# Minibinder design against a Clostridium helix-turn-helix protein

A tyrosine on one of the target's helices sat at the centre of the site, where the starting binder's first helix, third helix and long loop all met it. The target was a DNA-binding helix-turn-helix protein from Clostridium, and the binder was an 81-residue minibinder. All structures and binding effects described here were computed, not measured.

Target sequence: MEILTLGEKIKRRRKELDMTLKDLAADRITPGQISLVESGRSNPSMDLLEYLAGALKTSTEYLMESEETQAEKICMYYEQMAEAYILTEDYITAEKYIENAMFYAEKYNLEYRKAKNLHLRATIHKRKR

Starting binder sequence: QSEEEKFKEEVKEVLKEIIGILEILFNDDPDEEPSPFLSPSIIEEALPFPANSNPEEQSKIFDAIIEILSAIIDILKLLEQ

Computed backbone of the complex, before any changes:
């Protein structure tokens, strides 16, 4: 799963549907305005976002999900994999998943995820003794 | 060998199978550097993922996978107490 900005989600979905900027803009706005939204240079209004979600056959909920929320989900996946490997006693692999989780937690400044992963490391060291 | 220990080992084996499938699905190699992307490889026989899923469908499937893993892990933690 990739972490995408609002503009990147719009662009990716437009291309998946084989739409040009003009196709997406239709009679609602200009192709130039769509380009500014896709590049992150313009923030769409809620009304425009609702239009775009409908035209792109997606939800405003998906489009609005922040990069931080997406990163948190990736961290949680890596944490779950680390816990799974701890419970199955593969501590070498568990540590590698913790490193992956910490990469995203540090990059996106996710303090709770950092603390969780430090706790997972401590759990590994307790189990290895 | 208690009945509880036998069940716990069976749940552990199921968990190992699931995490192995997820690593194949997400093309995730724990020996490599952290990546900003998780890209599922489509192995329809391994999991019921739709081929060529768009990012929104992948996100929903990813959310469901996190919930399933959390549930299995919670069961194992409860058994270990």
């Amino acid at each position: 799963m990739e972490i995408l900005t609002l503009g990147e989600k719009i662009k990716r979905r437009r291309k998946e549907l084989d739409m040009t900027l003009k196709d997406l803009a239709a009679d609602r706005i200009t192709p130039g305005q769509i380009s500014l939204v896709e590049s992150g240079r313009s923030n769409p209004s809620m009304d425009l976002l609702e239009y775009l979600a409908g035209a792109l056959k997606t939800s405003t909920e998906y489009l609005m999900e922040s990069e931080e929320t997406q990163a948190e989900k990736i961290c949680m996946y890596y944490e779950q994999m680390a816990e799974a490997y701890i419970l199955t006693e593969d501590y070498i692999t568990a540590e590698k998943y913790i490193e992956n989780a910490m990469f995203y937690a540090e990059k996106y400044n996710l303090e709770y995820r950092k603390a969780k992963n430090l706790h997972l490391r401590a759990t590994i060291h307790k189990r290895k003794r | 060998q208690s009945e509880e220990e036998k069940f716990k080992e069976e749940v552990k084996e199921v968990l190992k199978e699931i995490i192995g499938i997820l690593e194949i699905l997400f093309n995730d190699d724990p020996d490599e550097e952290p990546s900003p992307f998780l890209s599922p490889s489509i192995i329809e026989e391994a999991l019921p993922f739709p081929a060529n899923s768009n990012p929104e469908e992948q996100s929903k499937i990813f959310d469901a996978i996190i919930e399933i893993l959390s549930a299995i892990i919670d069961i194992l933690k409860l058994l270990e107490q």

Each candidate was made from the current lead, initially the starting binder, and compared with it. Replacements were always in the binder and were carried forward only when a candidate became the lead.

1. P36→D and L38→Q changed the loop, where P36's backbone hydrogen-bonded to target Y104 and L38 lay against target M1, Y77 and Y78, pairing backbones with M1. What the replacements did, basically, was leave predicted binding about as it was. D36 formed a salt bridge with target K107, while Q38 only grazed target E2. The bridge may have offset the lost packing, or this stretch may have contributed little.

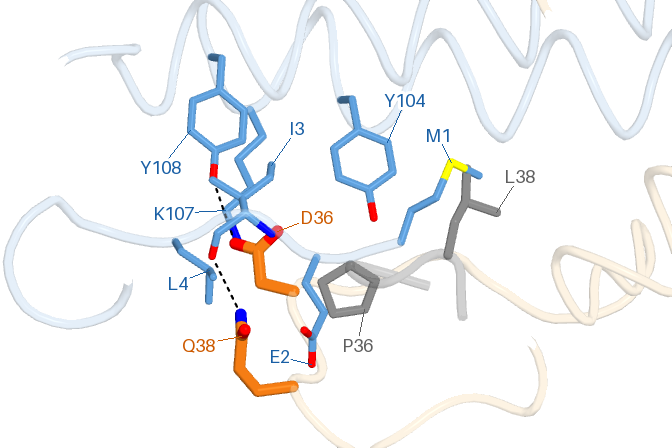
P36→D and L38→Q near target M1, E2, Y104 and K107, with old side chains gray, new ones orange and target residues blue. Only one of the repeated predictions is pictured each time, with dashes for its possible hydrogen bonds; a bond that most other predictions lack is treated as absent in the text.

2. E56→D and I73→T altered helix 3. E56 had hydrogen-bonded to target T58 and touched Y62, and I73 had rested on target Q80, E83 and L87. The pair rendered the binder neither clearly more nor less potent in the prediction. D56 hydrogen-bonded to target T58 and S59, and T73 met target A84 and L87, so both shorter side chains apparently found adequate partners.

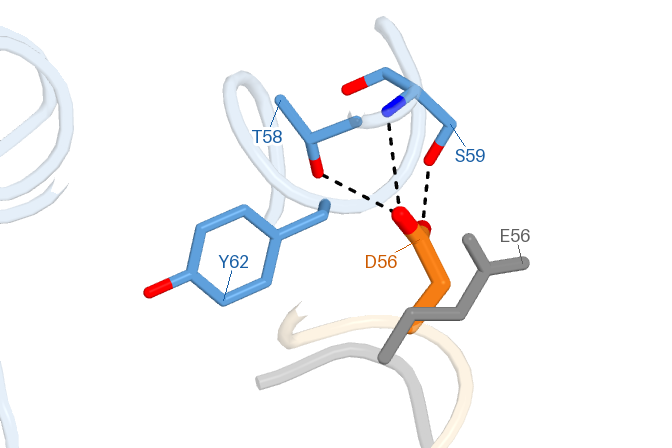
E56→D beside target T58, S59 and Y62, with the old binder laid onto the new pose.

3. F37→Y and S59→I replaced a loop residue that touched target E2 and Y104 and a helix 3 residue that skimmed target M1, Y62, E65 and K73. What they produced was essentially unaltered predicted binding. Binder I59 settled against target Y62, while Y37 held no lasting contact. A gain at one position may have cancelled a loss at the other.

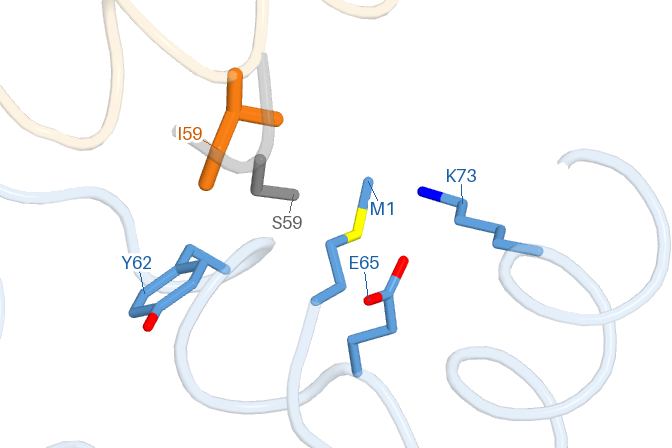
S59→I with target M1, Y62, E65 and K73.

4. E56→K and E80→L removed acids from helix 3, the first contacting target T58 and Y62, the second salt-bridged to target R127. Binding was computed for the pair, which neither helped nor hurt appreciably. K56 lay against target T58 and S59, and L80 against target L87. New packing may have compensated for the lost polar bonds.

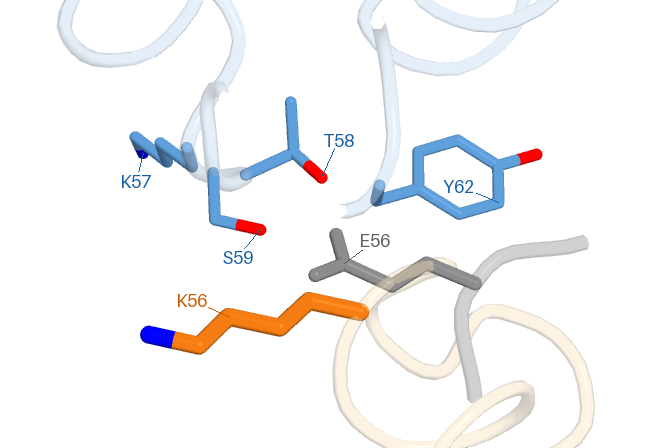
E56→K with target K57, T58, S59 and Y62.

5. E33→R reversed the charge of a loop residue that only brushed target N100. The predicted change in binding was negligible. R33 stayed just as marginal, suggesting that charge mattered little at this edge of the site.

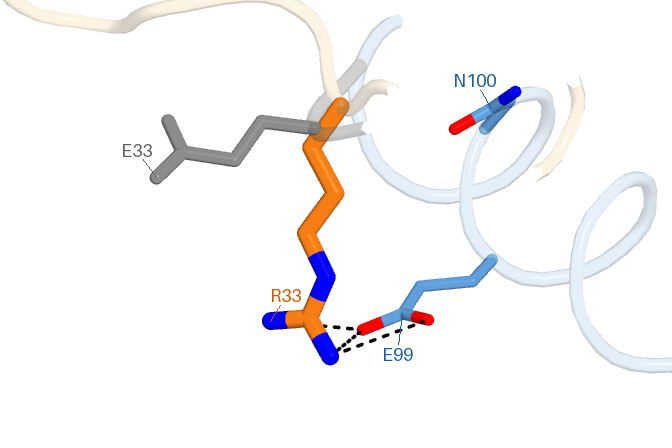
E33→R near target E99 and N100.

6. I73→Q put an amide in helix 3, where isoleucine contacted target Q80, E83 and L87. Computed against the current lead, the outcome was negative for binding. Q73 hydrogen-bonded to the side chain and backbone of target Q80 and touched A84 and L87. Those bonds perhaps failed to repay the cost of ordering a long polar side chain and stripping away its water, a cost that would have been smaller for the earlier threonine.

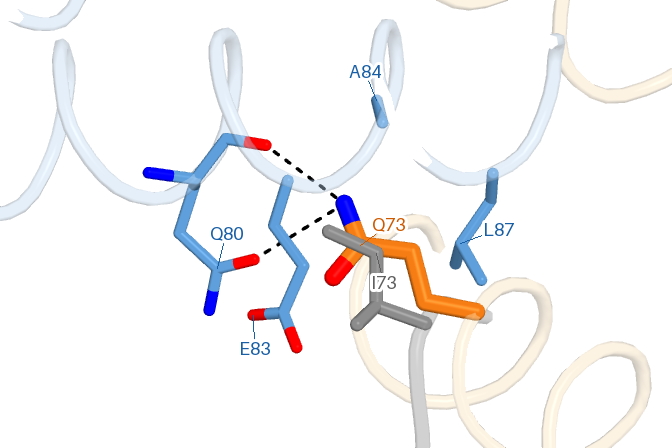
I73→Q among target Q80, E83, A84 and L87.

7. P30→L replaced a loop proline that sat against target T93, K96 and Y97. It left the binder's predicted potency about the same. L30 kept target K96 and Y97 but not T93, so either nonpolar side chain seemed to serve.

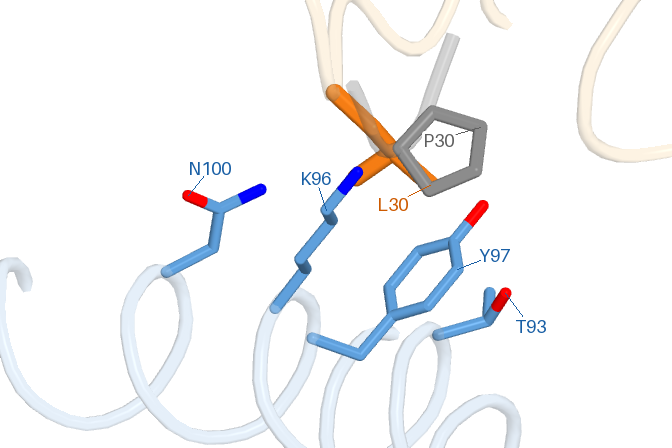
P30→L with target T93, K96, Y97 and N100.

8. L69→Q introduced an amide in the middle of helix 3, where leucine leaned on target Q80. What it produced was tighter predicted binding, and the candidate became the current lead. Q69 packed against target Y77 and Q80, hydrogen-bonding to the former's backbone and the latter's side chain. The backbone of binder I66 also gained a bond to Q80. Glutamine probably suited this spot because it supplied polar partners while preserving packing.

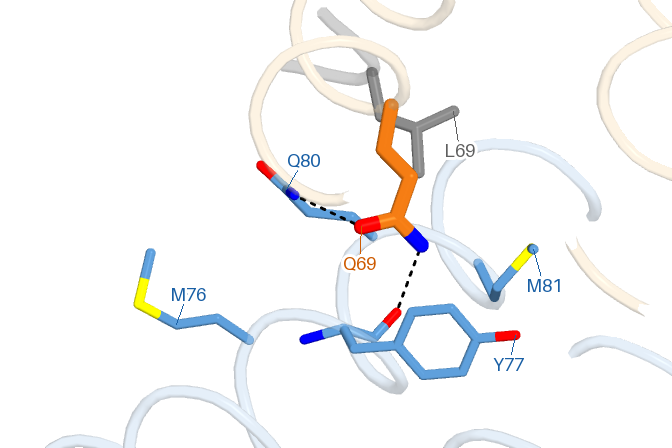
L69→Q with target M76, Y77, Q80 and M81.

9. D31→N and I66→M came together. Loop residue D31 by now had no stable target contact, while I66 in helix 3 touched target K73 and Y77 and bonded to Q80 through its backbone. What the pair did, basically, was reduce predicted binding. N31 remained unengaged and M66 spread over target M76, Y77 and Q80, but binder I19 and I65 lost packing. Methionine may have disturbed the fit, though this candidate did not separate the replacements.

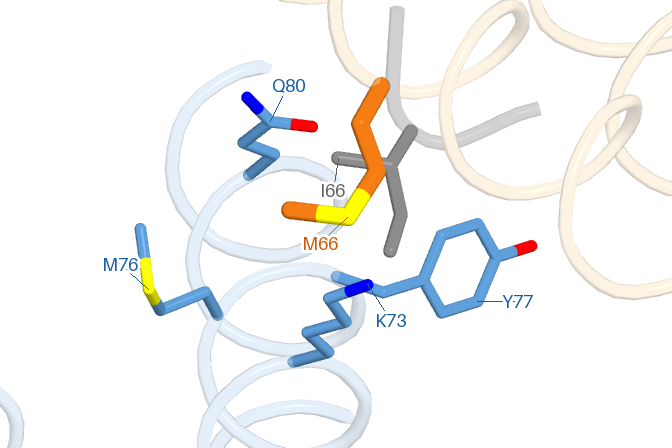
I66→M with target K73, M76, Y77 and Q80.

10. D31→K and F62→L changed the same free loop residue and a helix 3 phenylalanine lying on target M1, K73, I74 and Y77. They rendered the binder more potent in the prediction, and both joined Q69 in the current lead. K31 made no steady contact, L62 kept all its predecessor's partners except I74, and binder Q58 and I66 reached target M1 and M76, respectively. The smaller leucine may have let the helix settle, but the charge reversal could also have contributed.

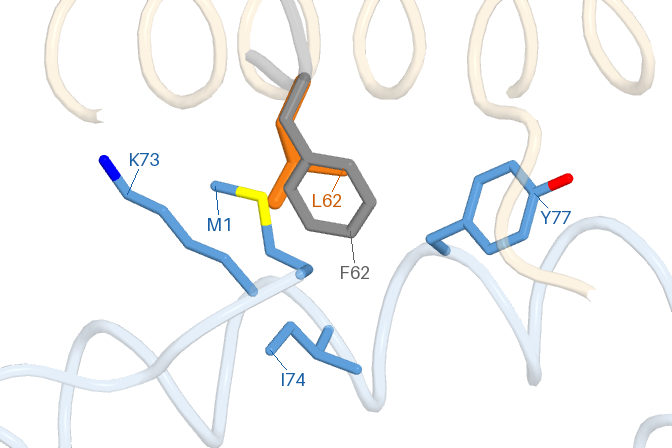
F62→L among target M1, K73, I74 and Y77.

11. D63→E lengthened a helix 3 acid that formed a salt bridge with target K73. What resulted was much the same modelled binding. E63 kept the bridge and added packing against K73, but also approached target E65, whose like charge may have cancelled any benefit.

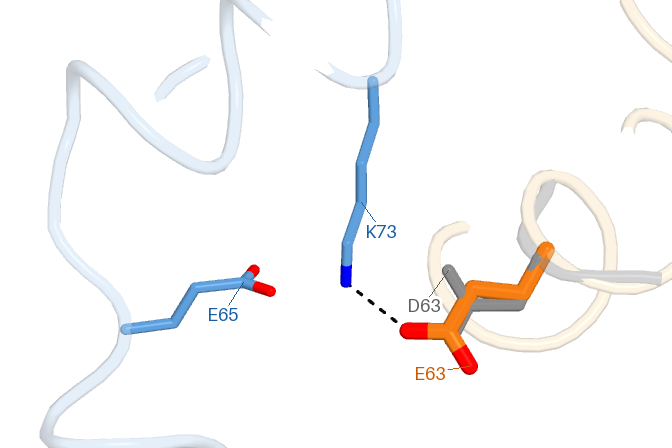
D63→E beside target E65 and K73.

12. I65→R and E80→D changed helix 3, where I65 rested on target Y77 and E80 paired with target R127. Binding was modelled for the two replacements, which hurt it severely. R65 hydrogen-bonded to Y77, binder Q69 lost its bond to that tyrosine's backbone, and D80 scarcely reached R127. Losing the salt bridge had been tolerated in candidate 4, so crowding by arginine was a plausible cause, though neither replacement was tried alone.

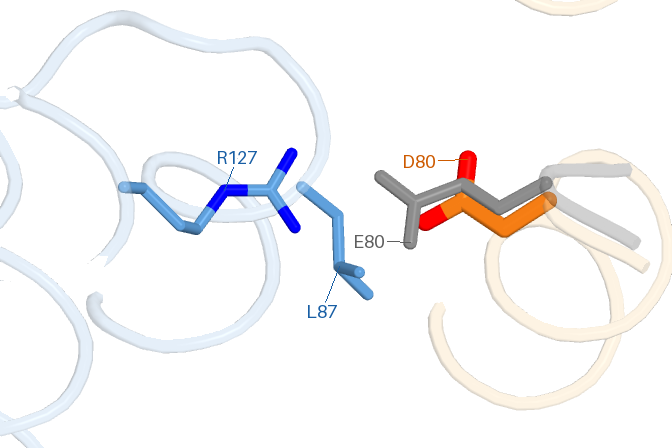
E80→D near target L87 and R127.

13. I66→M was tried alone, with I66 now touching target K73 and M76 and still bonded to Q80 through its backbone. The predicted change in binding was a decrease. M66 retained those contacts and added target Y77, so the contacts did not explain the loss. Compact, branched isoleucine may have cost less to hold in place than flexible methionine.

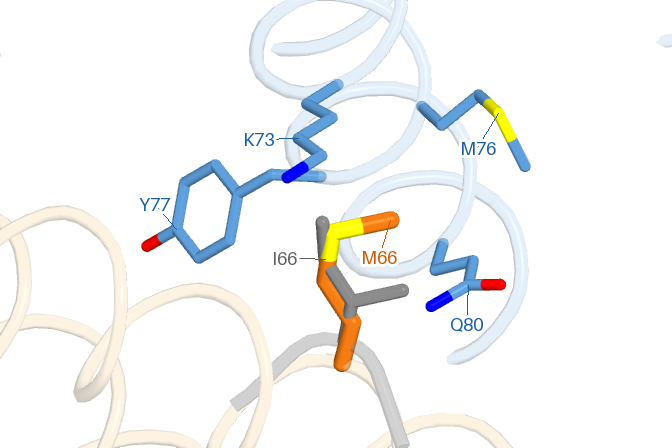
I66→M beside target K73, M76, Y77 and Q80.

14. K12→L removed a charge from helix 1, where lysine lay against target T88. Computed against the current lead, the outcome was strongly negative for binding. The candidate could not be placed reliably on the target, so no new contacts could be assigned. Lysine's charge may have mattered at this rim of the interface, but its modest contact did not account for so large an effect.

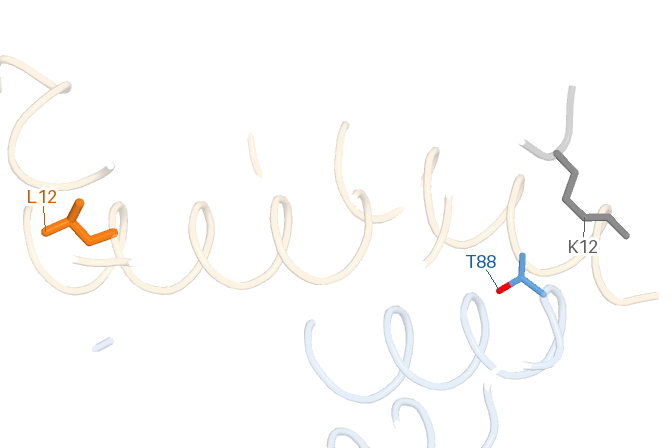
K12→L near target T88, with the candidate laid onto the earlier design's pose.

15. L22→A and N54→S shortened a helix 1 residue that grazed target Y77 and M81 and a loop residue that rested on target E16. What they did, basically, was cut predicted binding sharply. A22 touched Y77, S54 nearly lost E16, and binder Q69 no longer bonded to the Y77 backbone. Either lost support within the binder or the looser loop contact could have been responsible.

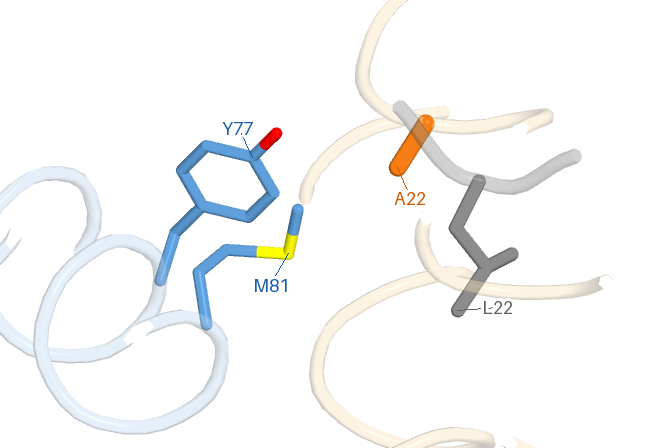
L22→A with target Y77 and M81.

16. D28→P and L76→M replaced a loop residue in faint contact with target Y77 and a helix 3 residue seated on target A84, L87 and T88. What they produced was weaker predicted binding. M76 of the binder kept the same partners, and P28 met target I74, Y77 and Y78 and paired backbones with M1. However, binder E23 and F26 lost packing on target Y85 and Y78, respectively, so the loop's gains may have come at the expense of helix 1.

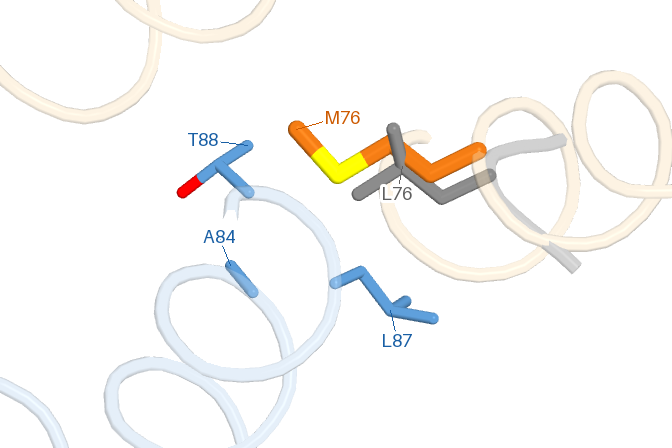
L76→M with target A84, L87 and T88.

17. S70→D added a charge to helix 3, where serine lightly touched target Q80. Binding was computed for the replacement, which hurt it greatly. D70 made no better contact, and the binder shifted, losing the hold of its F26 on target Y78, its P55 on L4 and its E56 on T58. A larger, strongly hydrated side chain was probably hard to accommodate so near the central hydrogen bonds.

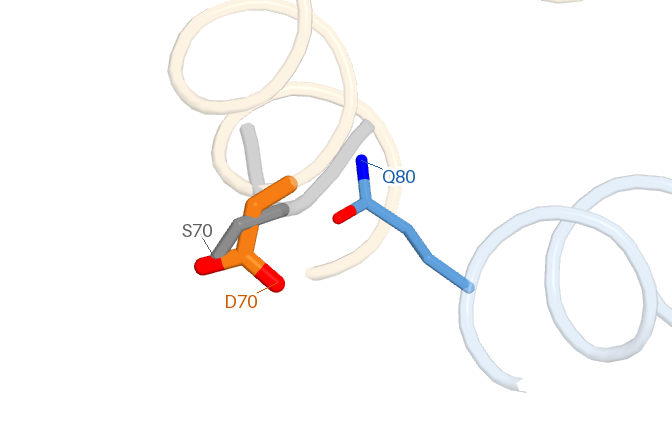
S70→D beside target Q80.

18. I66→Y placed an aromatic ring where isoleucine met target K73 and M76. The modelled change in binding was a decrease. Y66 lay on target M76 and Q80 and kept the backbone bond to Q80, but lost K73. Together with the methionine result, this suggested that the position preferred a compact branched side chain to a longer or bulkier one.

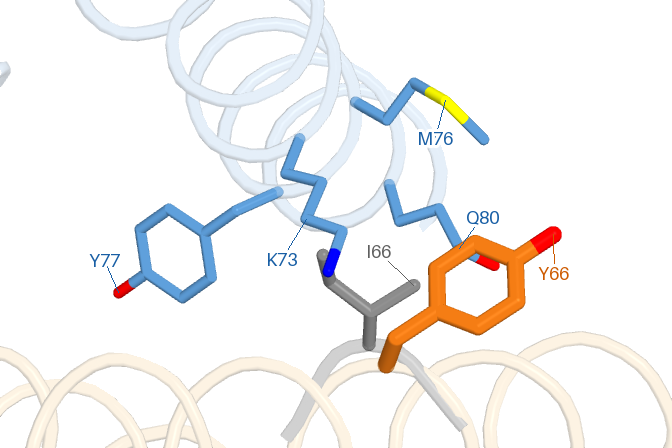
I66→Y with target K73, M76, Y77 and Q80.

19. L22→M exchanged one hydrophobic residue for another in helix 1, at the fringe of target Y77 and M81. Computed against the current lead, the outcome was far weaker binding. M22 remained on that fringe, while binder F26 lost target Y78, as it had in the candidate with A22. Direct contacts explained little, but leucine's shape may have helped position the binder's helices.

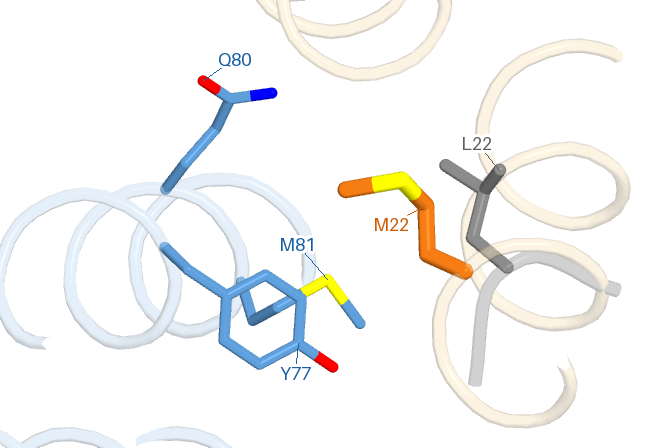
L22→M near target Y77, Q80 and M81.

The best design overall was candidate 10, which carried D31→K, F62→L and L69→Q. Its predicted binding was far better than that of the starting binder, and its interface was modelled with confidence.

Final binder sequence: QSEEEKFKEEVKEVLKEIIGILEILFNDDPKEEPSPFLSPSIIEEALPFPANSNPEEQSKILDAIIEIQSAIIDILKLLEQ

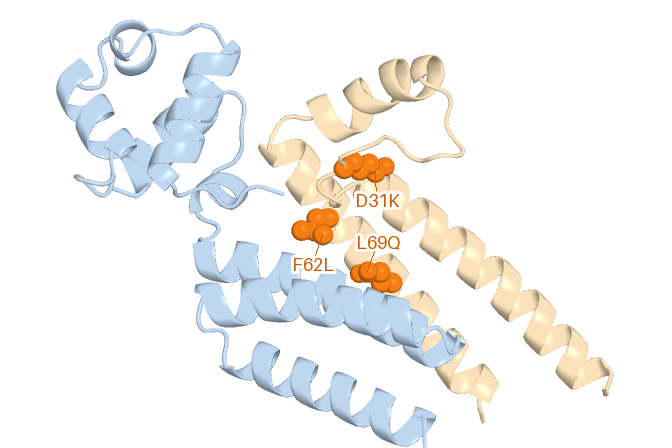
The final complex, with the target pale blue, the binder pale orange and the side chains from D31→K, F62→L and L69→Q as orange spheres.

The predictions favored an interface carried by binder helices 1 and 3, with a polar centre surrounded by nonpolar packing. The clearest preference was for glutamine at binder position 69, hydrogen-bonded to target Y77 and Q80. Nearby, branched aliphatic side chains at binder positions 62, 65 and 66 covered target M1, K73, M76 and Y77, although leucine at 62 was assessed only alongside K31. Binder I19, F26, I73 and L76 extended the packing along the target helix as far as T88.

Around this core, binder E23 hydrogen-bonded to target Y85 and Y97, and binder D63, K77 and E80 formed salt bridges with target K73, E83 and R127, respectively. Binder positions 30, 33, 36 to 38 and 56 appeared tolerant of change.

The predictions also favored keeping the binder's lysine at 12, leucine at 22 and serine at 70, despite their sparse target contacts. They disfavored methionine or tyrosine at 66, glutamine at 73, and the pairs I65→R with E80→D and D28→P with L76→M, even where these made new contacts with the target.